# A nanobody against the flagellar protein FliT

The starting design was a nanobody of 126 residues, resting mainly by its CDR3 loop against the helices of FliT, a flagellar protein from Gammaproteobacteria. Every structure and effect on binding described here was a prediction from a model, and none was measured.

Target sequence: MSKPENHDKSITDQWISWKKILDASQQLVQLAEQKNWSRLERLQQDRDQLIEQFFLAQPHPELISKIQSDIKTICDQDRKIIQMVEKNREQLGAEAQRLKSMKNRIQQYVSTEKS

Starting nanobody: EVQLVESGGGLVQPGGSLRLSCAASGRTGRTYNMAWFRQAPGQEREFVAGIVVSSGRTLYADSVRGRFTNSRDNSKNTLYLQMNSLRAEDTAVYYCAAGENSTAYFAYFPGAYDYWGQGTLVTVSS

Structure prediction before any mutation:
């Protein structure tokens, strides 16, 4: 008693799901480049849910090599995003410090002028 | 810019124990996931145990569950692997790895780790 296995459907469904994860990861890089931090945060949450759902089932053996390569790509992309976030934070911190120093100098001059 | 140094490998009889250490140094201002991988001759690098720092969750390969214990001393930035009830199939070079990816699901894959140690050899032989 043998039935044809629905092998192609199972692989295709897993591939479609994995491609959504890849596409979301590429979009995260674009959002970071645009400094669209609120959309980046929402998309990252959506991608985390897609990843969780994908790994509820064992990946098909034919997809494992591709998944391993793609995970390296995704992690490299995530590292770039972290670097962009930290650079943006440092730039904003430096600007805030310069503005604070400028305000203090102006206020000192006003306070001590014609006293 | 993280450097990882493994130690504690050696020759041990079946049923014996070893404790591996991985000291991390360099940029310590970030939270890193850490893991142990191993590679036997002619085999691909395989996941052994890992710690996902965001949750503190420890993960184990099925082949080592109940025999190996992974732990981390955050004050020393050191990852430990206590290996008990060692078997011949545990013979491999053991690598420490660190990465910034926070998702537990990628923790099983070498591609999730940016920094790797030089490896320490464990030989289980009678």
């Amino acid at each position: 008693m043998s039935k044809p296995e629905n092998h192609d459907k199972s692989i295709t469904d897993q591939w479609i799901s994995w491609k959504k994860i890849l596409d979301a990861s590429q979009q995260l890089v674009q959002l970071a480049e645009q400094k669209n931090w609120s959309r980046l945060e929402r998309l990252q949450q959506d991608r985390d849910q897609l990843i969780e759902q994908f790994f509820l089932a064992q990946p098909h053996p034919e997809l494992i090599s591709k998944i391993q390569s793609d995970i390296k790509t995704i992690c490299d992309q995530d590292r770039k995003i972290i670097q962009m976030v930290e650079k943006n934070r440092e730039q904003l911190g430096a600007e805030a410090q310069r503005l604070k120093s400028m305000k203090n100098r102006i206020q000192q001059y006003v306070s001590t002028e014609k006293s | 810019e993280v450097q990882l140094v493994e130690s504690g490998g050696g020759l041990v009889q079946p049923g014996g124990s070893l404790r591996l250490s991985c000291a991390a140094s360099g940029r310590t201002g970030r939270t890193y996931n850490m893991a142990w991988f191993r590679q036997a001759p002619g085999q691909e690098r395989e996941f052994v145990a890992g710690i996902v720092v965001s949750s503190g969750r420890t993960l184990y390969a099925d082949s080592v569950r109940g025999r190996f214990t992974n732990s981390r001393d955050n004050s020393k930035n050191t990852l430990y692997l206590q290996m008990n009830s060692l078997r011949a199939e545990d013979t491999a070079v053991y690598y420490c790895a660190a990465g910034e990816n926070s998702t537990a699901y990628f923790a099983y894959f070498p591609g999730a780790y940016d920094y790797w140690g030089q490896g320490t050899l464990v030989t289980v032989s009678s």

Residues are numbered sequentially along each chain, without an antibody numbering scheme. In the nanobody's CDR3, Tyr105 lay against the target's Ile51, Glu52 and Phe55. Phe106 met the target's Trp18, Ile51, Phe55, Ile71 and Ile74, while Phe109 covered Phe55, Gln68 and Ile71, and Asn101 rested on Cys75. Two salt bridges joined the chains, from the nanobody's Arg30 in CDR1 to Glu86, and from its Asp114 to Arg79. Asp114 also sat near a like charge, the target's Asp76.

Round 1. With N101F in CDR3, the modelled interaction got stronger. Asn101 had rested on the target's Cys75, yet the larger phenylalanine only grazed it. Instead, the nanobody's Phe106 picked up Cys75 and let go of Trp18. The benefit may therefore have been indirect, with the new ring altering how the loop settled. This variant became the best design so far.

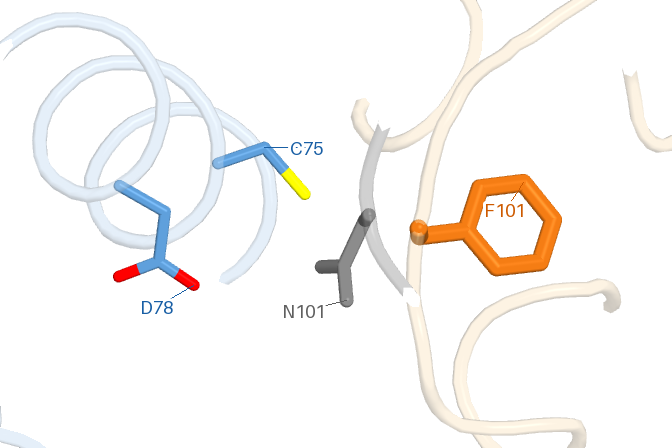
N101F is shown near Cys75 and Asp78, with the old side chain in gray, the new one in orange and the target's residues in blue. Throughout, dashed lines are the polar contacts of just the one model drawn; the text follows the consensus of the predictions, so the two can differ.

Round 2. F106L made the nanobody far less likely to bind, by the model. Phe106 had been nestled among the target's Ile51, Ile71, Ile74 and Cys75, and with leucine there, no reliable pose emerged. Leucine is also hydrophobic, but it is smaller and lacks a flat ring, so it probably could not fill the same space. Phe106 stayed.

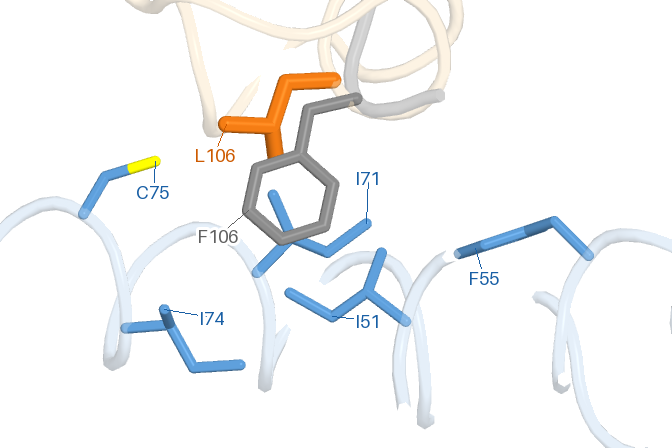
F106L, laid onto the earlier design's pose, is shown with the target's Ile51, Phe55, Ile71, Ile74 and Cys75.

Round 3. F106Y left the modelled interaction much weaker. Tyrosine kept the ring that had lain against the target's isoleucines and Cys75, adding only a hydroxyl, yet the nanobody could no longer be placed with confidence. A plausible reading is that this greasy patch offered the hydroxyl neither room nor a hydrogen-bond partner. The mutation was dropped.

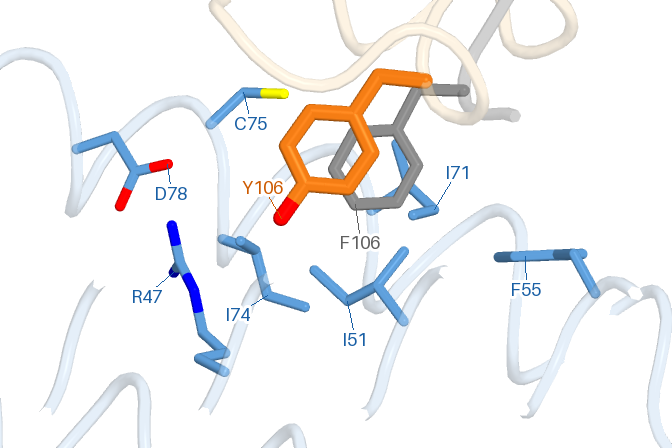
F106Y is shown among the target's Arg47, Ile51, Phe55, Ile71, Ile74, Cys75 and Asp78.

Round 4. After F109R, the model rated binding far less likely. In the best design so far, Phe109 lay across the target's Phe55, Ile67, Gln68 and Ile71, whereas the arginine variant found no dependable position. Putting a flexible, charged side chain on this mostly nonpolar surface presumably sacrificed the fit of the ring. Phe109 was retained.

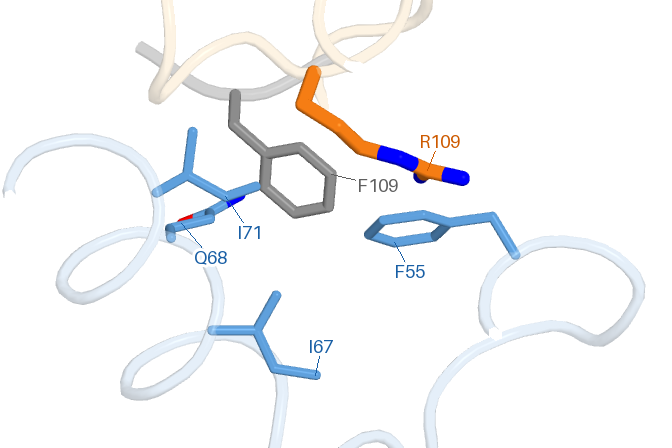
F109R is shown beside the target's Phe55, Ile67, Gln68 and Ile71.

Round 5. F106Y+G111E weakened the modelled interaction sharply. Gly111, also in CDR3, had only brushed the target's Gln68, Ile71, Lys72 and Cys75. A glutamate there might in principle pair with Lys72, but the pose was too uncertain to tell. Since Tyr106 alone had caused a similar collapse, little could be learned about Glu111. Neither mutation was kept.

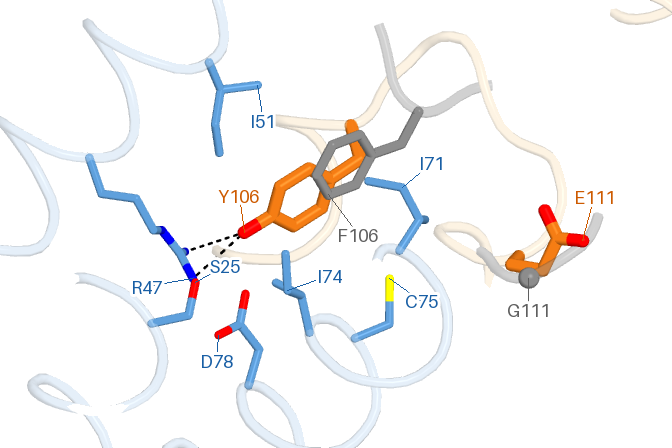
F106Y+G111E is shown with target residues including Arg47, Ile51, Ile71, Ile74, Cys75 and Asp78.

Round 6. T31N+G111P made binding more likely, by the model. Position 31, in CDR1, had no lasting contact with the target as either threonine or asparagine. Where Gly111 had passed lightly over the surface, proline now pressed against the target's Gln68 and Lys72, although the nanobody's Phe109 lost Ile67. Proline adds a small nonpolar ring and restricts the backbone, which makes it the more obvious explanation, but the mutations were not tested apart. Both went into the best design so far.

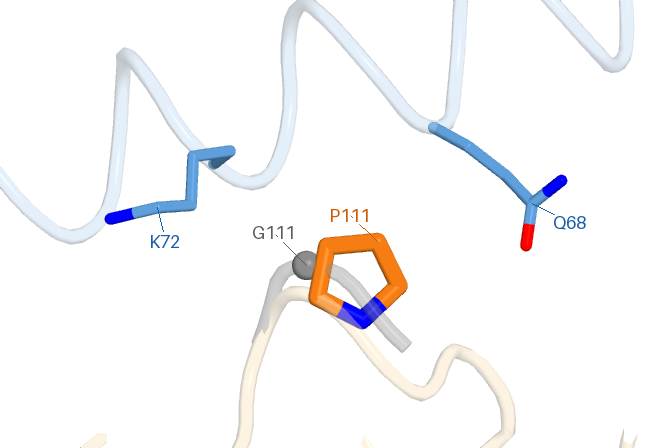
G111P is shown against the target's Gln68 and Lys72.

Round 7. Y108R left the modelled interaction essentially unchanged. Although position 108 belongs to CDR3, neither the tyrosine nor the arginine engaged the target consistently. That probably explains why so large a change in chemistry mattered so little. With nothing gained, Tyr108 remained.

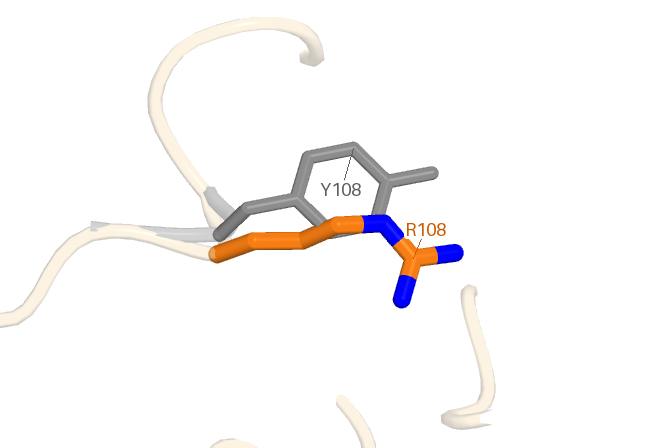
Y108R is shown with no target residue close enough to be drawn.

Round 8. With F109L, the modelled interaction became far weaker. Phenylalanine had spanned the target's Phe55, Gln68 and Ile71, but leucine reached only Ile71, and the nanobody's Pro111 lost Lys72. Elsewhere, its Glu100 came to rest on Arg79, while Ser102 and Thr103 formed hydrogen bonds to the target's Gln44 and Asp48, respectively. Those additions apparently could not replace the broad coverage of the ring, and the variant was set aside.

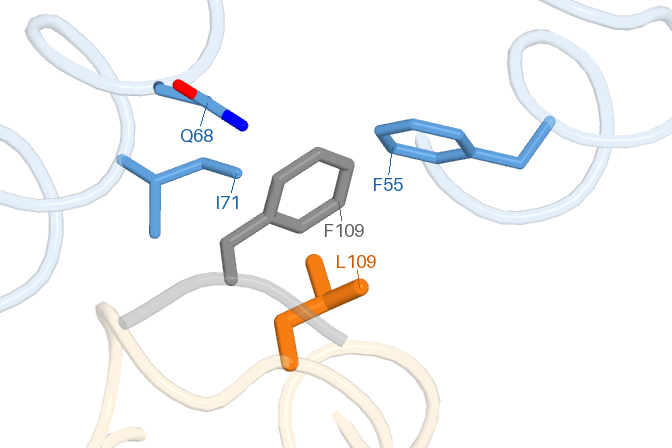
F109L is shown with the target's Phe55, Gln68 and Ile71.

Round 9. The pair F106Y+P111L was far less likely to bind, by the model. Phe106 had occupied the patch around the target's Ile71 and Ile74, and Pro111 had leaned on Gln68 and Lys72, but this variant gave no trustworthy arrangement. Tyr106 could have accounted for that by itself, so the effect of leucine at 111 remained open. Both were discarded.

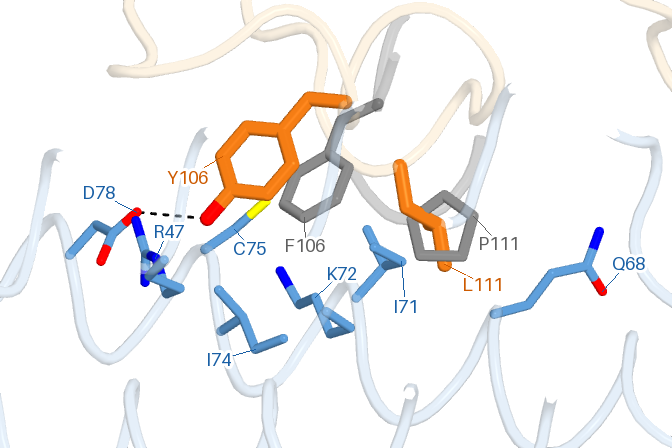
F106Y+P111L is shown with the target's Arg47, Gln68, Ile71, Lys72, Ile74, Cys75 and Asp78.

Round 10. A112G brought a steep drop in the predicted strength of the interaction. Ala112, in CDR3, had only skimmed the target's Ile71 and Cys75, yet removing its methyl group left the model unsure where the nanobody sat. Such light contacts hardly explain the loss. Glycine allows the backbone more freedom, and it may have loosened the loop. Alanine stayed in place.

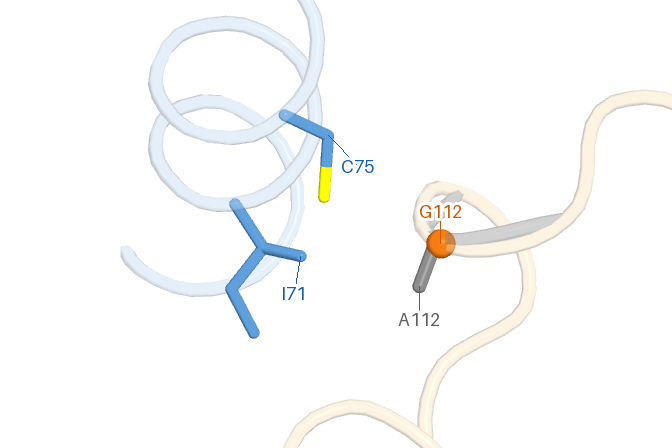
A112G, laid onto the earlier design's pose, is shown near the target's Ile71 and Cys75.

Round 11. The model found F109I much less likely to bind. The phenylalanine's contacts with the target's Phe55, Gln68 and Ile71 gave way to an uncertain pose. Like leucine, isoleucine is nonpolar but shorter and without a ring. Taken with the arginine result, this suggested that the site wanted a broad aromatic face, and Phe109 was again retained.

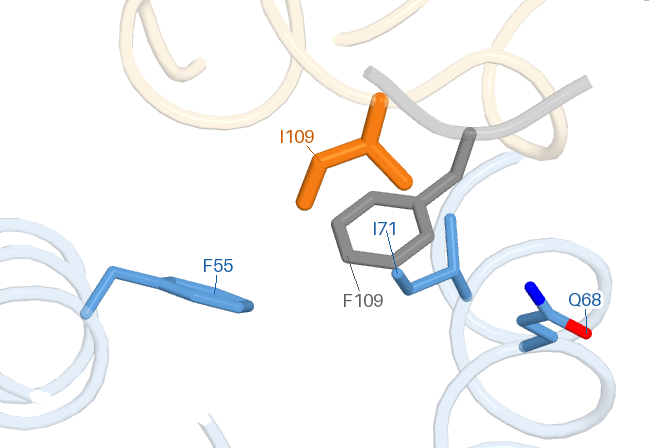
F109I is shown next to the target's Phe55, Gln68 and Ile71.

Round 12. Under S102M+F106W, the modelled interaction got weaker. Ser102 had been in faint contact with the target's Gln44, Arg47 and Asp78. Methionine lay against Gln44, Asp78, Ile81 and Ile82, with backbone hydrogen bonds to Gln44 and Asp78. Trp106 kept the phenylalanine's partners and added the target's Trp18, while the nanobody's Thr103 gained a hydrogen bond to Asp48. However, the pose shifted, so that its Tyr105 lost Phe55 and its Phe109 lost Gln68. The added bulk may have displaced the loop, though neither mutation could be singled out, and neither was carried forward.

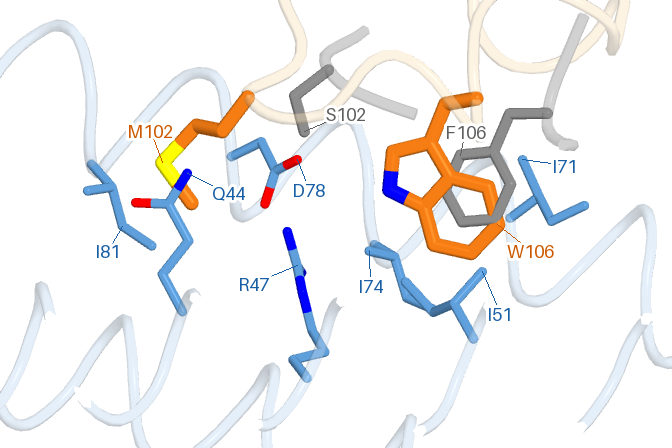
S102M+F106W is shown with the target's Gln44, Arg47, Ile51, Ile71, Ile74, Asp78 and Ile81.

Round 13. F101L greatly weakened the modelled interaction. Leucine actually made more contact than Phe101 had, lying against the target's Cys75, Asp78 and Arg79. The pose moved, and the nanobody gained a contact from Phe106 to Phe55, a hydrogen bond from Ser102 to Gln44, and a backbone hydrogen bond from Pro111 to Arg79. Meanwhile, its Tyr105 left Phe55 and its Pro111 left Gln68. These exchanges do not readily explain so large a loss, but they fit the idea that Phe101 helped position the loop. The phenylalanine was kept.

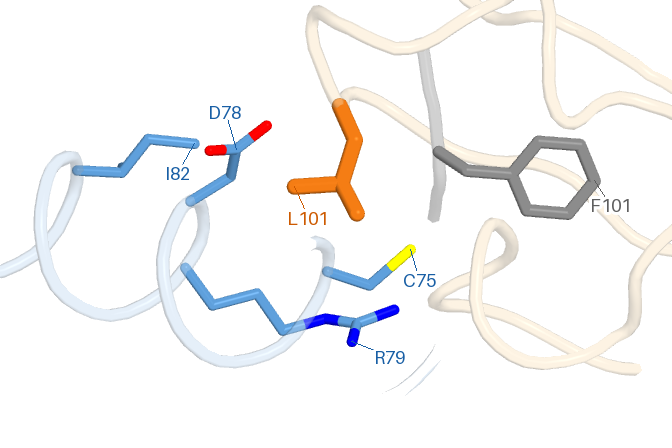
F101L is shown alongside the target's Cys75, Asp78, Arg79 and Ile82.

Round 14. By the model, S102G made the nanobody less likely to bind. Serine had lightly met the target's Gln44, Arg47 and Asp78, whereas glycine held no regular contact. Losing a small polar group beside these polar residues, or making the loop more flexible, could have been responsible. Ser102 remained.

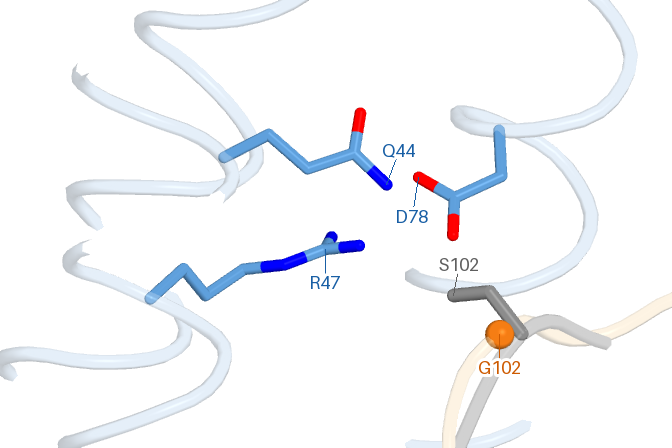
S102G is shown near the target's Gln44, Arg47 and Asp78.

Round 15. Y105P strengthened the modelled interaction. Despite being much smaller, proline kept the tyrosine's contacts with the target's Ile51, Glu52 and Phe55. The pose shifted, and new hydrogen bonds ran from the nanobody's Ser102 to Asp48 and from its Thr103 to Glu52. A compact, rigid residue may have let this stretch of CDR3 settle more favorably against the acidic side chains. The variant became the best design so far.

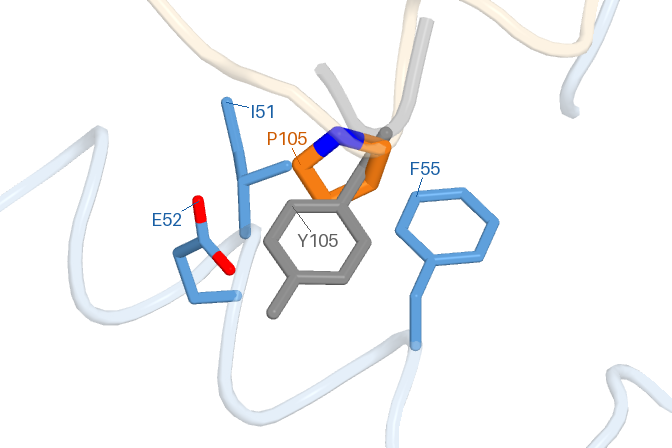
Y105P is shown against the target's Ile51, Glu52 and Phe55.

Round 16. F106L, now made alongside Pro105 and Pro111, left the modelled interaction far weaker. This time a pose was available to inspect. Phe106 had contacted the target's Ile51, Phe55, Ile71, Ile74 and Cys75, and leucine held only Ile71. As the nanobody shifted, its Phe109 and Pro111 both lost Gln68, although Pro111 gained a backbone hydrogen bond to Arg79. This supported the inference that leucine was too small for the patch, and Phe106 stayed.

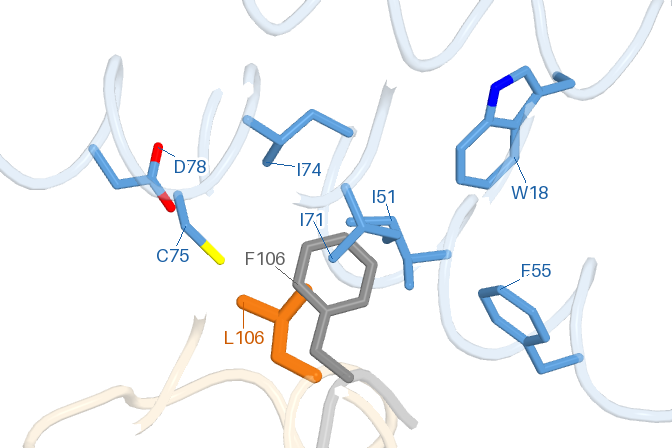
F106L is shown among the target's Trp18, Ile51, Phe55, Ile71, Ile74, Cys75 and Asp78.

The best design overall came from round 15 and carried T31N+N101F+Y105P+G111P. By the model, it was far more likely to bind than the starting nanobody, and its interface was predicted with confidence.

Final nanobody: EVQLVESGGGLVQPGGSLRLSCAASGRTGRNYNMAWFRQAPGQEREFVAGIVVSSGRTLYADSVRGRFTNSRDNSKNTLYLQMNSLRAEDTAVYYCAAGEFSTAPFAYFPPAYDYWGQGTLVTVSS

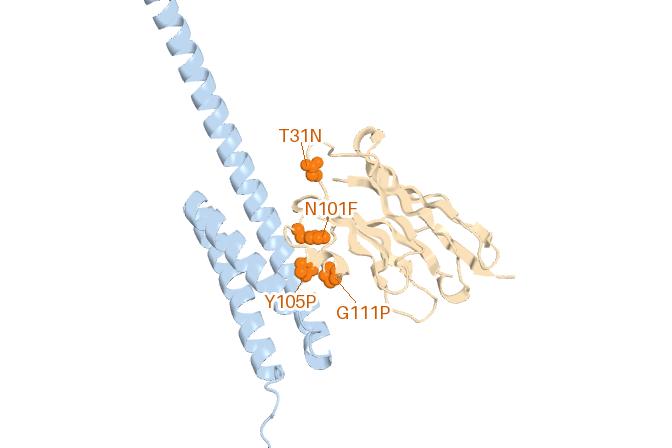
The whole final complex is shown with the target in pale blue, the nanobody in pale orange and the side chains that differ from the start as orange spheres.

What the predictions favored against FliT was, above all, a pair of phenylalanines on its hydrophobic helical surface. The nanobody's Phe106 covered the target's Ile51, Phe55, Ile71, Ile74 and Cys75, and its Phe109 covered Phe55, Gln68 and Ile71. Around them, the model preferred proline at 105, against Ile51, Glu52 and Phe55, and proline at 111, against Gln68 and Lys72, though the latter arrived together with Asn31. Phe101 and Ala112 mattered despite little direct contact, perhaps by shaping the loop.

At the polar edge, the small hydroxyl side chains of the nanobody's Ser102 and Thr103 suited the target's Asp48 and Glu52. The salt bridges from Arg30 to Glu86 and from Asp114 to Arg79 were present at both start and finish, but no mutation tested their value. The predictions argued against leucine or tyrosine at 106, leucine, isoleucine or arginine at 109, leucine at 101, glycine at 102 or 112, and the bulky pairing of Met102 with Trp106. They also gave no reward for extra contacts that came at the expense of the loop's hold on the target's Phe55 and Gln68.